# Side-chain replacements in a minibinder against an HTH myb-type domain-containing protein

Target, an HTH myb-type domain-containing protein from Actinospicaceae: MSRTVQDDRPRTAGWVRVRLTAPQDPSGPRGVSLTEGELVLRADRVAVDEGALVFLCSDEVVFQLDRRYFRSMAWFVDRPTFAEWLRSRRKQYPNSHTRWSTEERDQLATELSGGHSWQRIADVHGRTIHAVQREAVKDGLVTADAFPRPGVI

Starting binder, 64 residues: MEIDLKDLVEKALEELDDDEIYVIGFELTPSDDDPNLIEYAKVVVAYVNSDGDVELEEFVVRLN

This is the structural model for those sequences.
Amino acid sequence: MSRTVQDDRPRTAGWVRVRLTAPQDPSGPRGVSLTEGELVLRADRVAVDEGALVFLCSDEVVFQLDRRYFRSMAWFVDRPTFAEWLRSRRKQYPNSHTRWSTEERDQLATELSGGHSWQRIADVHGRTIHAVQREAVKDGLVTADAFPRPGVI
Amino acid sequence: MEIDLKDLVEKALEELDDDEIYVIGFELTPSDDDPNLIEYAKVVVAYVNSDGDVELEEFVVRLN
């Protein structure tokens, strides 16, 4: 029996840096430092309930924090690394994230003037459609208003 | 509410619609109006620009 039926959706865990604060306490002891702190933990989920944040990893509670002490958190996705991710992208898009030479930029301009579709241009350059569109905007060949998400570079 | 990191990454990638961008992570803060609610995540992403340099950008994704 080589396999069972299962929903094997991979979990994505990451490192969470939780920034803490003390609640405001006008009667706090004079010699006690109510300093902000940080803690680092690994989590794939956070439940935000009335009064608390509950951090989970693999369905186990790893930390619970009273909301009053919660200031913010930064949640870092750590797999794959940027280098690993880039290597994988270049299997499909050989020129992904490589420098645009003057010659390649001139070729892009010629292709746009010639009325080539974005898909055809992307295929010729070994890049994604978004990559060639982004370069076209940067080179002044089209305006950013031509694309659905103009705030993303 | 419950925030799952995988779902958050998938939502950010859908909103970006840009497979040239690497998601580094998220910054989450409580809502000013309801501290039991986190309405938005600030997404930090990386890409390589046309000069070959890594750049960081931020944008906001709604969680609901």
């Amino acid at each position: 029996m080589s396999r069972t039926v299962q929903d094997d959706r991979p979990r994505t865990a990451g490192w969470v840096r939780v920034r803490l604060t003390a609640p405001q306490d006008p009667s706090g002891p004079r010699g006690v430092s109510l300093t902000e702190g940080e803690l680092v933990l690994r989590a794939d989920r956070v439940a935000v309930d009335e009064g608390a944040l509950v951090f989970l990893c693999s369905d186990e509670v790893v930390f619970q924090l009273d909301r009053r002490y919660f200031r913010s958190m930064a949640w870092f996705v750590d797999r794959p690394t940027f280098a690993e991710w880039l290597r994988s992208r270049r299997k499909q898009y050989p020129n992904s994230h490589t420098r645009w030479s003057t010659e390649e930029r001139d070729q892009l301009a010629t292709e746009l003037s010639g009325g080539h579709s974005w898909q055809r241009i992307a295929d010729v350059h070994g890049r994604t459609i978004h990559a060639v569109q982004r370069e076209a905007v940067k080179d002044g060949l089209v305006t950013a208003d031509a694309f659905p998400r103009p705030g993303v570079i | 509410m419950e925030i799952d990191l995988k779902d958050l990454v998938e939502k950010a990638l859908e909103e970006l619609d840009d497979d040239e961008i690497y998601v580094i992570g998220f910054e989450l803060t409580p809502s000013d109006d309801d501290p039991n609610l986190i309405e938005y995540a600030k997404v930090v992403v990386a890409y390589v620009n046309s000069d070959g340099d890594v750049e960081l950008e931020e944008f906001v994704v709604r969680l609901n």

The binder's first two strands paired with target strands around Val46 and Trp75, while its loops reached a helical region bearing Phe82, Arg89, His130 and Arg134. Every structure and binding effect described here was a computational prediction, not a measurement.

Each round was compared with the parent, the best design up to that point. Replaced residues always belong to the binder, and their contact partners to the target.

## Round 1: aspartate 17 to asparagine, glutamate 20 to arginine

Both positions lay in one loop. Asp17 grazed His130, while Glu20 hydrogen-bonded to Ser96, His97 and Thr128. The variant showed greatly reduced predicted binding. It could not be placed reliably on the target, possibly because a more positive loop suited the surroundings of target Arg89 and Arg134 poorly.

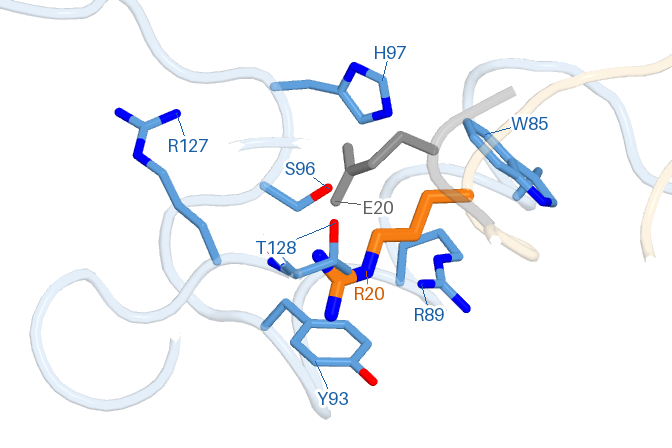
Glutamate 20 to arginine, overlaid on the parent's pose, with the old side chain gray, the new one orange and target residues including Ser96, His97 and Thr128 blue. In every panel, a dashed line is a polar contact in that particular model; only those that persist from model to model count as bonds in the text.

## Round 2: alanine 46 to lysine, valine 48 to isoleucine

In the third strand, Ala46 had no steady partner, and Val48 rested against Phe82 and His97. Versus the parent, this variant was probably the stronger binder, and it became the new parent. Ile48 kept both contacts, and Lys46 also reached Phe82. The longer side chains may have covered that ring better, although their contributions could not be separated.

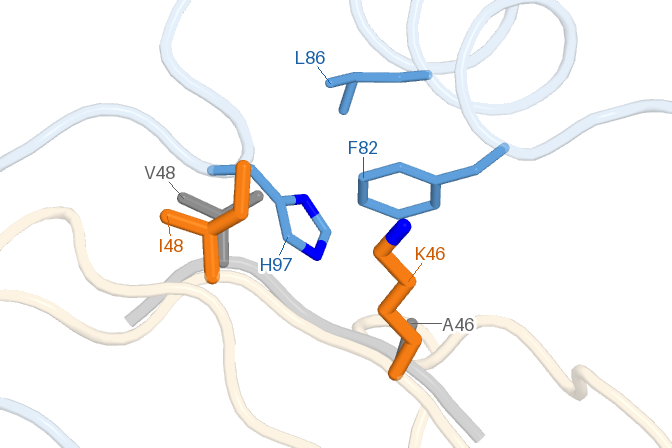
Alanine 46 to lysine and valine 48 to isoleucine, with target Phe82, Leu86 and His97.

## Round 3: leucine 8 to phenylalanine, aspartate 51 to glutamate

Helical Leu8 lay against Trp75, and loop residue Asp51 formed salt bridges with Arg105 and Lys138. The computed verdict was sharply reduced binding. Glu51 kept the bridges, but Phe8 lost Trp75, as did binder Ile3. Disturbed packing around that tryptophan seemed the likelier cause.

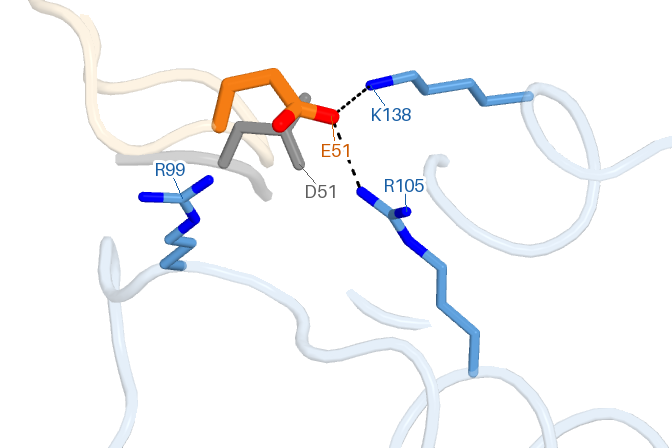
Aspartate 51 to glutamate, with target Arg99, Arg105 and Lys138.

## Round 4: leucine 16 to alanine, isoleucine 48 to valine

Leu16, in the helix, contacted Val152, and Ile48 contacted Phe82 and His97. The predicted outcome was a large loss of affinity. Val48 retained its partners, whereas Ala16 only brushed Pro150. Both replacements removed nonpolar bulk, so either may have loosened the fit.

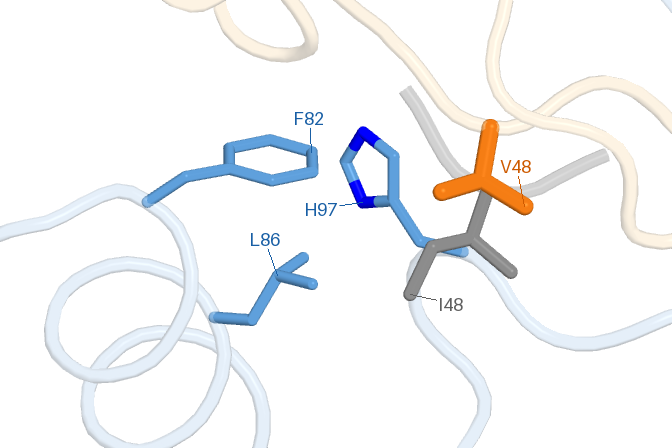
Isoleucine 48 to valine, with target Phe82, Leu86 and His97.

## Round 5: aspartate 18 to serine

Loop residue Asp18 formed a salt bridge with Arg134. There was reason to expect much weaker binding from this replacement. No dependable complex emerged, suggesting that the charge pair, which neutral serine cannot supply, helped anchor the loop.

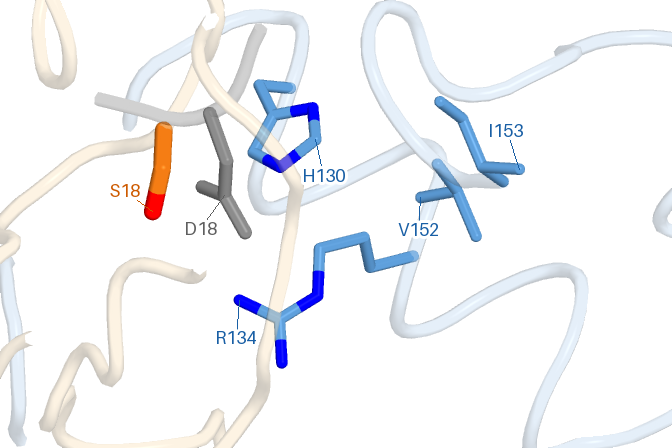
Aspartate 18 to serine, with target His130 and Arg134.

## Round 6: valine 23 to methionine, isoleucine 48 to serine

Val23, in the second strand, lightly touched Val77, while Ile48 met Phe82 and His97. The variant showed far poorer modelled binding. Its position on the target was uncertain. Small, polar serine probably covered Phe82 badly, but Met23 may also have contributed.

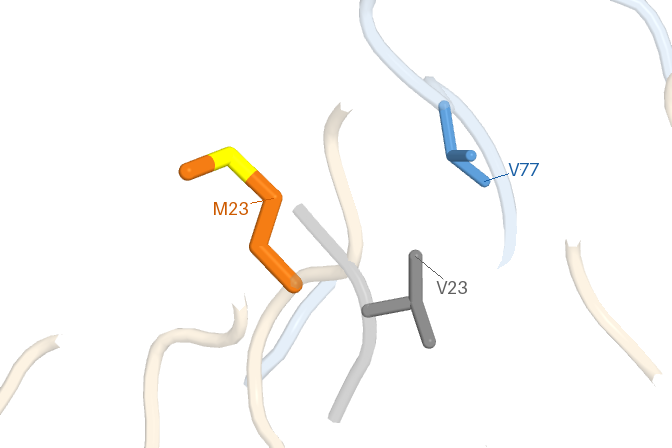
Valine 23 to methionine, overlaid on the parent's pose, with target Val77.

## Round 7: glutamate 20 to leucine, leucine 28 to valine

Glu20 hydrogen-bonded to His97 and Thr128. Leu28, in the second strand, paired with the Met73 backbone and leaned on Met73 and Trp75. Versus the parent, this variant was probably much the weaker binder. It had no trustworthy docked arrangement. Leucine at position 20 could not make side-chain hydrogen bonds, and valine shortened the reach of position 28; either could have mattered.

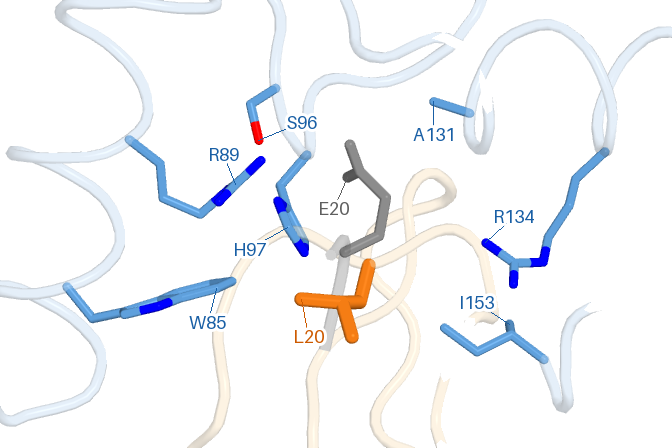
Glutamate 20 to leucine, overlaid on the parent's pose, with target Arg89, His97 and Ala131.

## Round 8: aspartate 19 to histidine, tyrosine 22 to histidine

Loop residue Asp19 hydrogen-bonded to Arg89, Thr128 and His130. Tyr22, in the second strand, hydrogen-bonded to the backbone of Pro80 and Phe82 and nestled against Phe82 and Trp85. The predicted verdict was severely reduced binding. The complex was unresolved, perhaps because histidine lacked both aspartate's negative charge and tyrosine's reach.

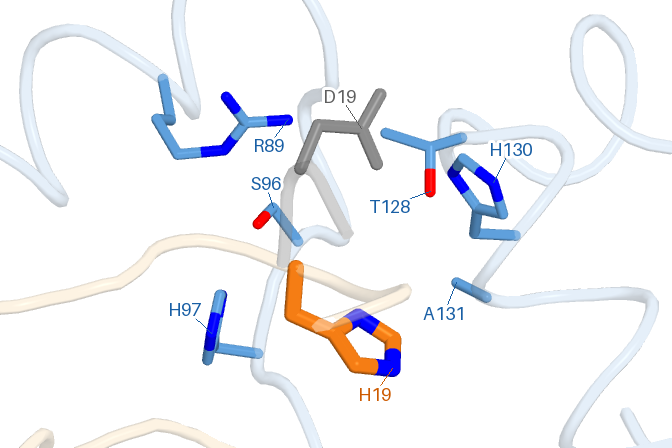
Aspartate 19 to histidine, overlaid on the parent's pose, with target Arg89, Thr128 and His130.

## Round 9: leucine 8 to alanine, leucine 28 to methionine

Both leucines touched Trp75, and Leu28 also contacted Met73. A large loss of affinity was predicted. Met28 held on to Met73, but neither new side chain engaged Trp75. Nearby binder contacts shifted much as in round 3, suggesting that leucine fitted position 8 better than either a larger or a smaller residue.

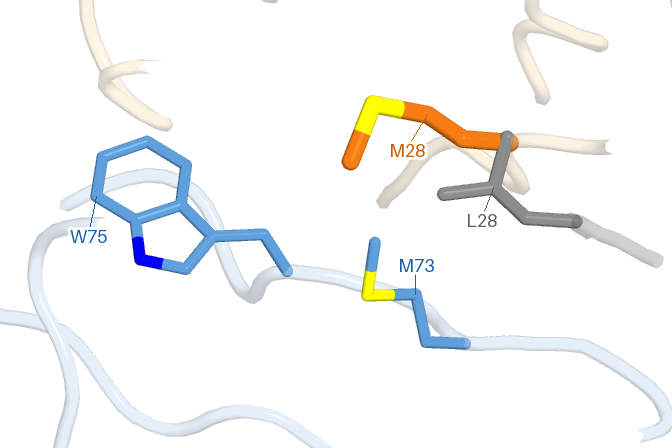
Leucine 28 to methionine, with target Met73 and Trp75.

## Round 10: isoleucine 48 to valine, serine 50 to aspartate

Ile48 adjoined Phe82 and His97. Loop residue Ser50 hydrogen-bonded through its backbone to Trp100 and Arg105, and also to Glu135 and Lys138. There was reason to expect far weaker binding. No reliable binding mode was found. Because Val48 had still allowed one in round 4, suspicion fell on Asp50, which target Glu135 may have repelled.

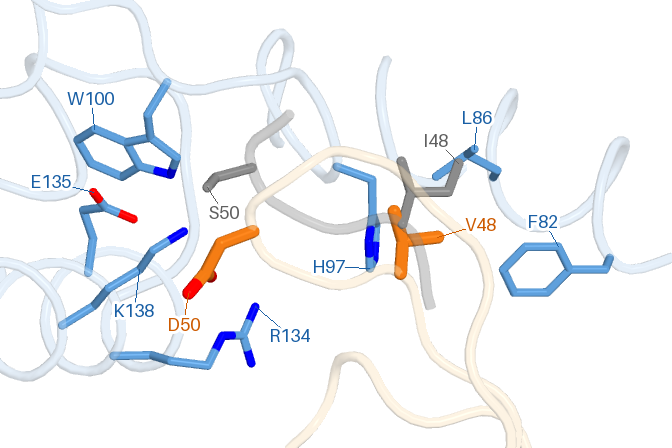
Isoleucine 48 to valine and serine 50 to aspartate, with target Phe82, His97, Trp100 and Glu135.

## Round 11: phenylalanine 26 to arginine, glutamate 57 to valine

Phe26 paired backbone to backbone with Trp75, while Glu57, in the fourth strand, skimmed Ile153. The variant showed a steep drop in predicted binding. Its placement was unreliable, which the old contacts did not explain; removing Phe26 may have destabilized the binder's own fold.

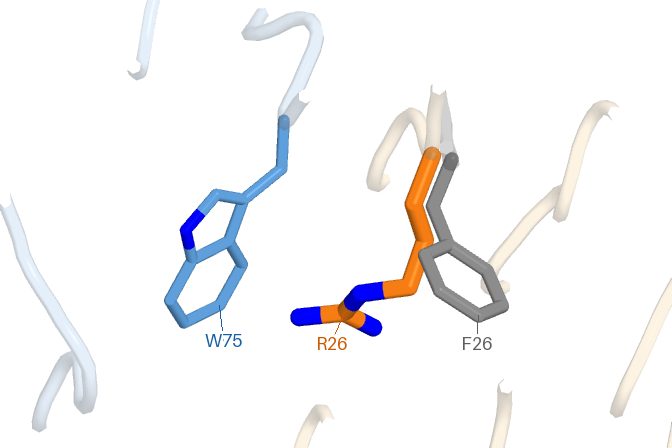
Phenylalanine 26 to arginine, overlaid on the parent's pose, with target Trp75.

## Round 12: glutamate 20 to methionine

Besides its hydrogen bonds, Glu20 fitted against His97, Thr128 and Ala131. Versus the parent, this variant was probably a far weaker binder. As with the arginine and leucine variants, no credible complex formed. This lone replacement suggested that the site needed the carboxylate, and that a similarly long side chain was insufficient.

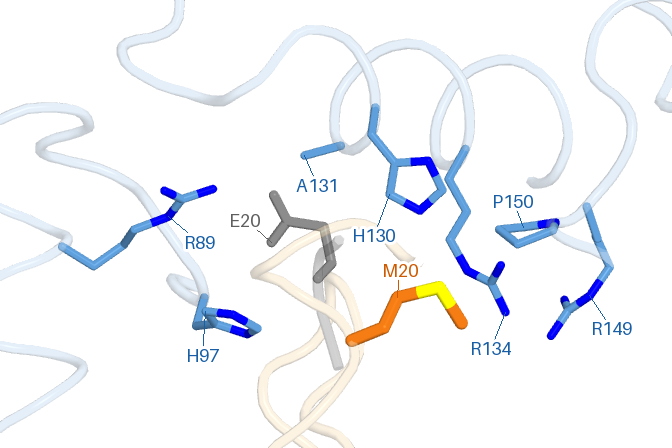
Glutamate 20 to methionine, with target Arg89, His97 and Ala131.

## Round 13: tyrosine 22 to isoleucine

Tyr22 lay among Pro80, Thr81, Phe82 and Trp85, hydrogen-bonding to the target backbone. The computed verdict was greatly reduced binding. The variant found no well-defined position. Together with the histidine variant, this suggested a need for both tyrosine's ring and its hydroxyl.

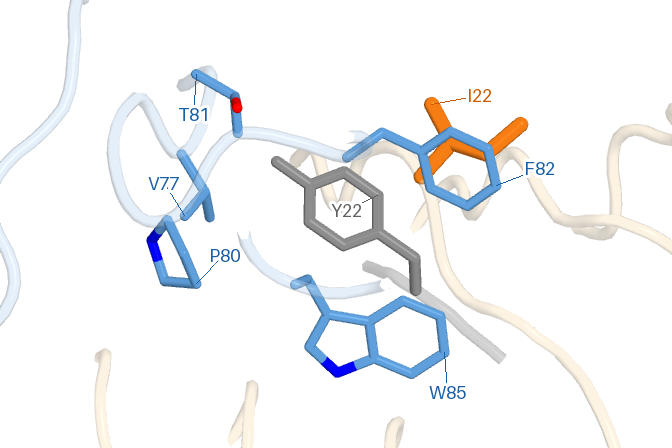
Tyrosine 22 to isoleucine, overlaid on the parent's pose, with target Pro80, Phe82 and Trp85.

## Round 14: isoleucine 3 to leucine, serine 50 to glycine

Ile3, in the first strand, paired with Val46 and touched Val46 and Trp75. Ser50 bonded to Trp100, Arg105, Glu135 and Lys138. The predicted outcome was a gain of affinity, and both replacements were carried forward. Each position kept only its backbone hydrogen bonds, while binder Tyr47 gained contact with Arg134. Glycine may have let the loop settle more comfortably, but the contacts did not clearly explain the gain or assign it to either replacement.

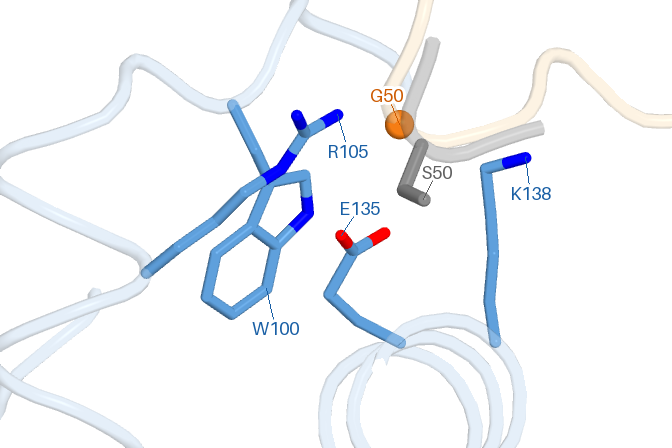
Serine 50 to glycine, with target Trp100, Arg105, Glu135 and Lys138.

## Round 15: lysine 6 to aspartate

Helical Lys6 sat close to the like-charged Arg9. There was reason to expect stronger binding from this replacement, and the variant became the parent. Asp6 lay against Thr12 and hydrogen-bonded to its side chain and backbone. Reversing the charge probably relieved repulsion while adding a polar anchor.

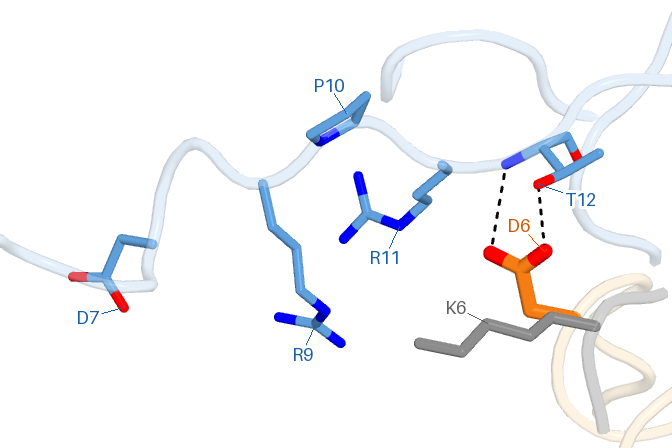
Lysine 6 to aspartate, with target Arg9, Arg11 and Thr12.

## Round 16: tyrosine 40 to isoleucine, glycine 50 to tryptophan

Tyr40, in the third strand, had no lasting target contact. The Gly50 backbone hydrogen-bonded to Trp100 and Arg105. The variant showed much weaker predicted binding. Ile40 remained unengaged, while Trp50 lay against Arg134 and Lys138 without those backbone bonds, and binder Asp51 lost its bridge to Arg105. The bulky ring probably displaced the loop.

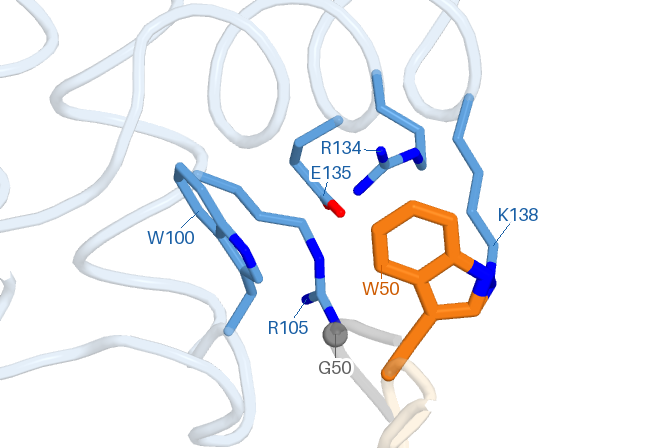
Glycine 50 to tryptophan, with target Trp100, Arg105, Arg134 and Lys138.

## The resulting design

The best design came from round 15 and carried Leu3, Asp6, Lys46, Ile48 and Gly50. Its modelled interface was well defined, and it was predicted to bind far better than the starting binder.

Final sequence: MELDLDDLVEKALEELDDDEIYVIGFELTPSDDDPNLIEYAKVVVKYINGDGDVELEEFVVRLN

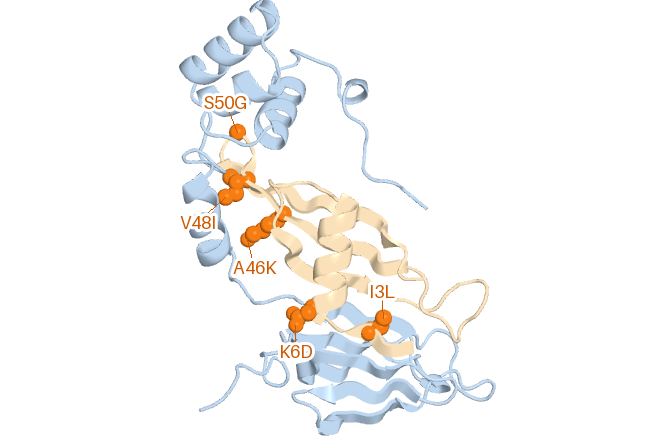
The final complex, with the target pale blue, the binder pale orange and side chains differing from the start as orange spheres.

## What the predictions favored

The interface rested on backbone pairing of binder residues 1, 3, 5, 24, 26 and 28 with target strands. Along these and the adjoining helix, the predictions favored nonpolar residues such as Leu8 against target Trp75 and Leu28 against Met73, although both were tested only in paired replacements. Target Phe82 was best served by binder Tyr22, Ile48 and the long Lys46.

The predictions also favored acidic binder residues facing the target's basic and polar patches: Asp6 at Thr12 near Arg9, Asp18 at Arg134, Asp19 at Arg89, Glu20 at His97 and Thr128, and Asp51 at Arg105 and Lys138. Binder position 50 suited a small, neutral residue that preserved backbone bonding to target Trp100. The changes to avoid were removing the carboxylates at binder positions 18 and 20, replacing Tyr22, keeping a positive charge at position 6 and, less certainly, shrinking Ile48 or placing bulk or negative charge at position 50.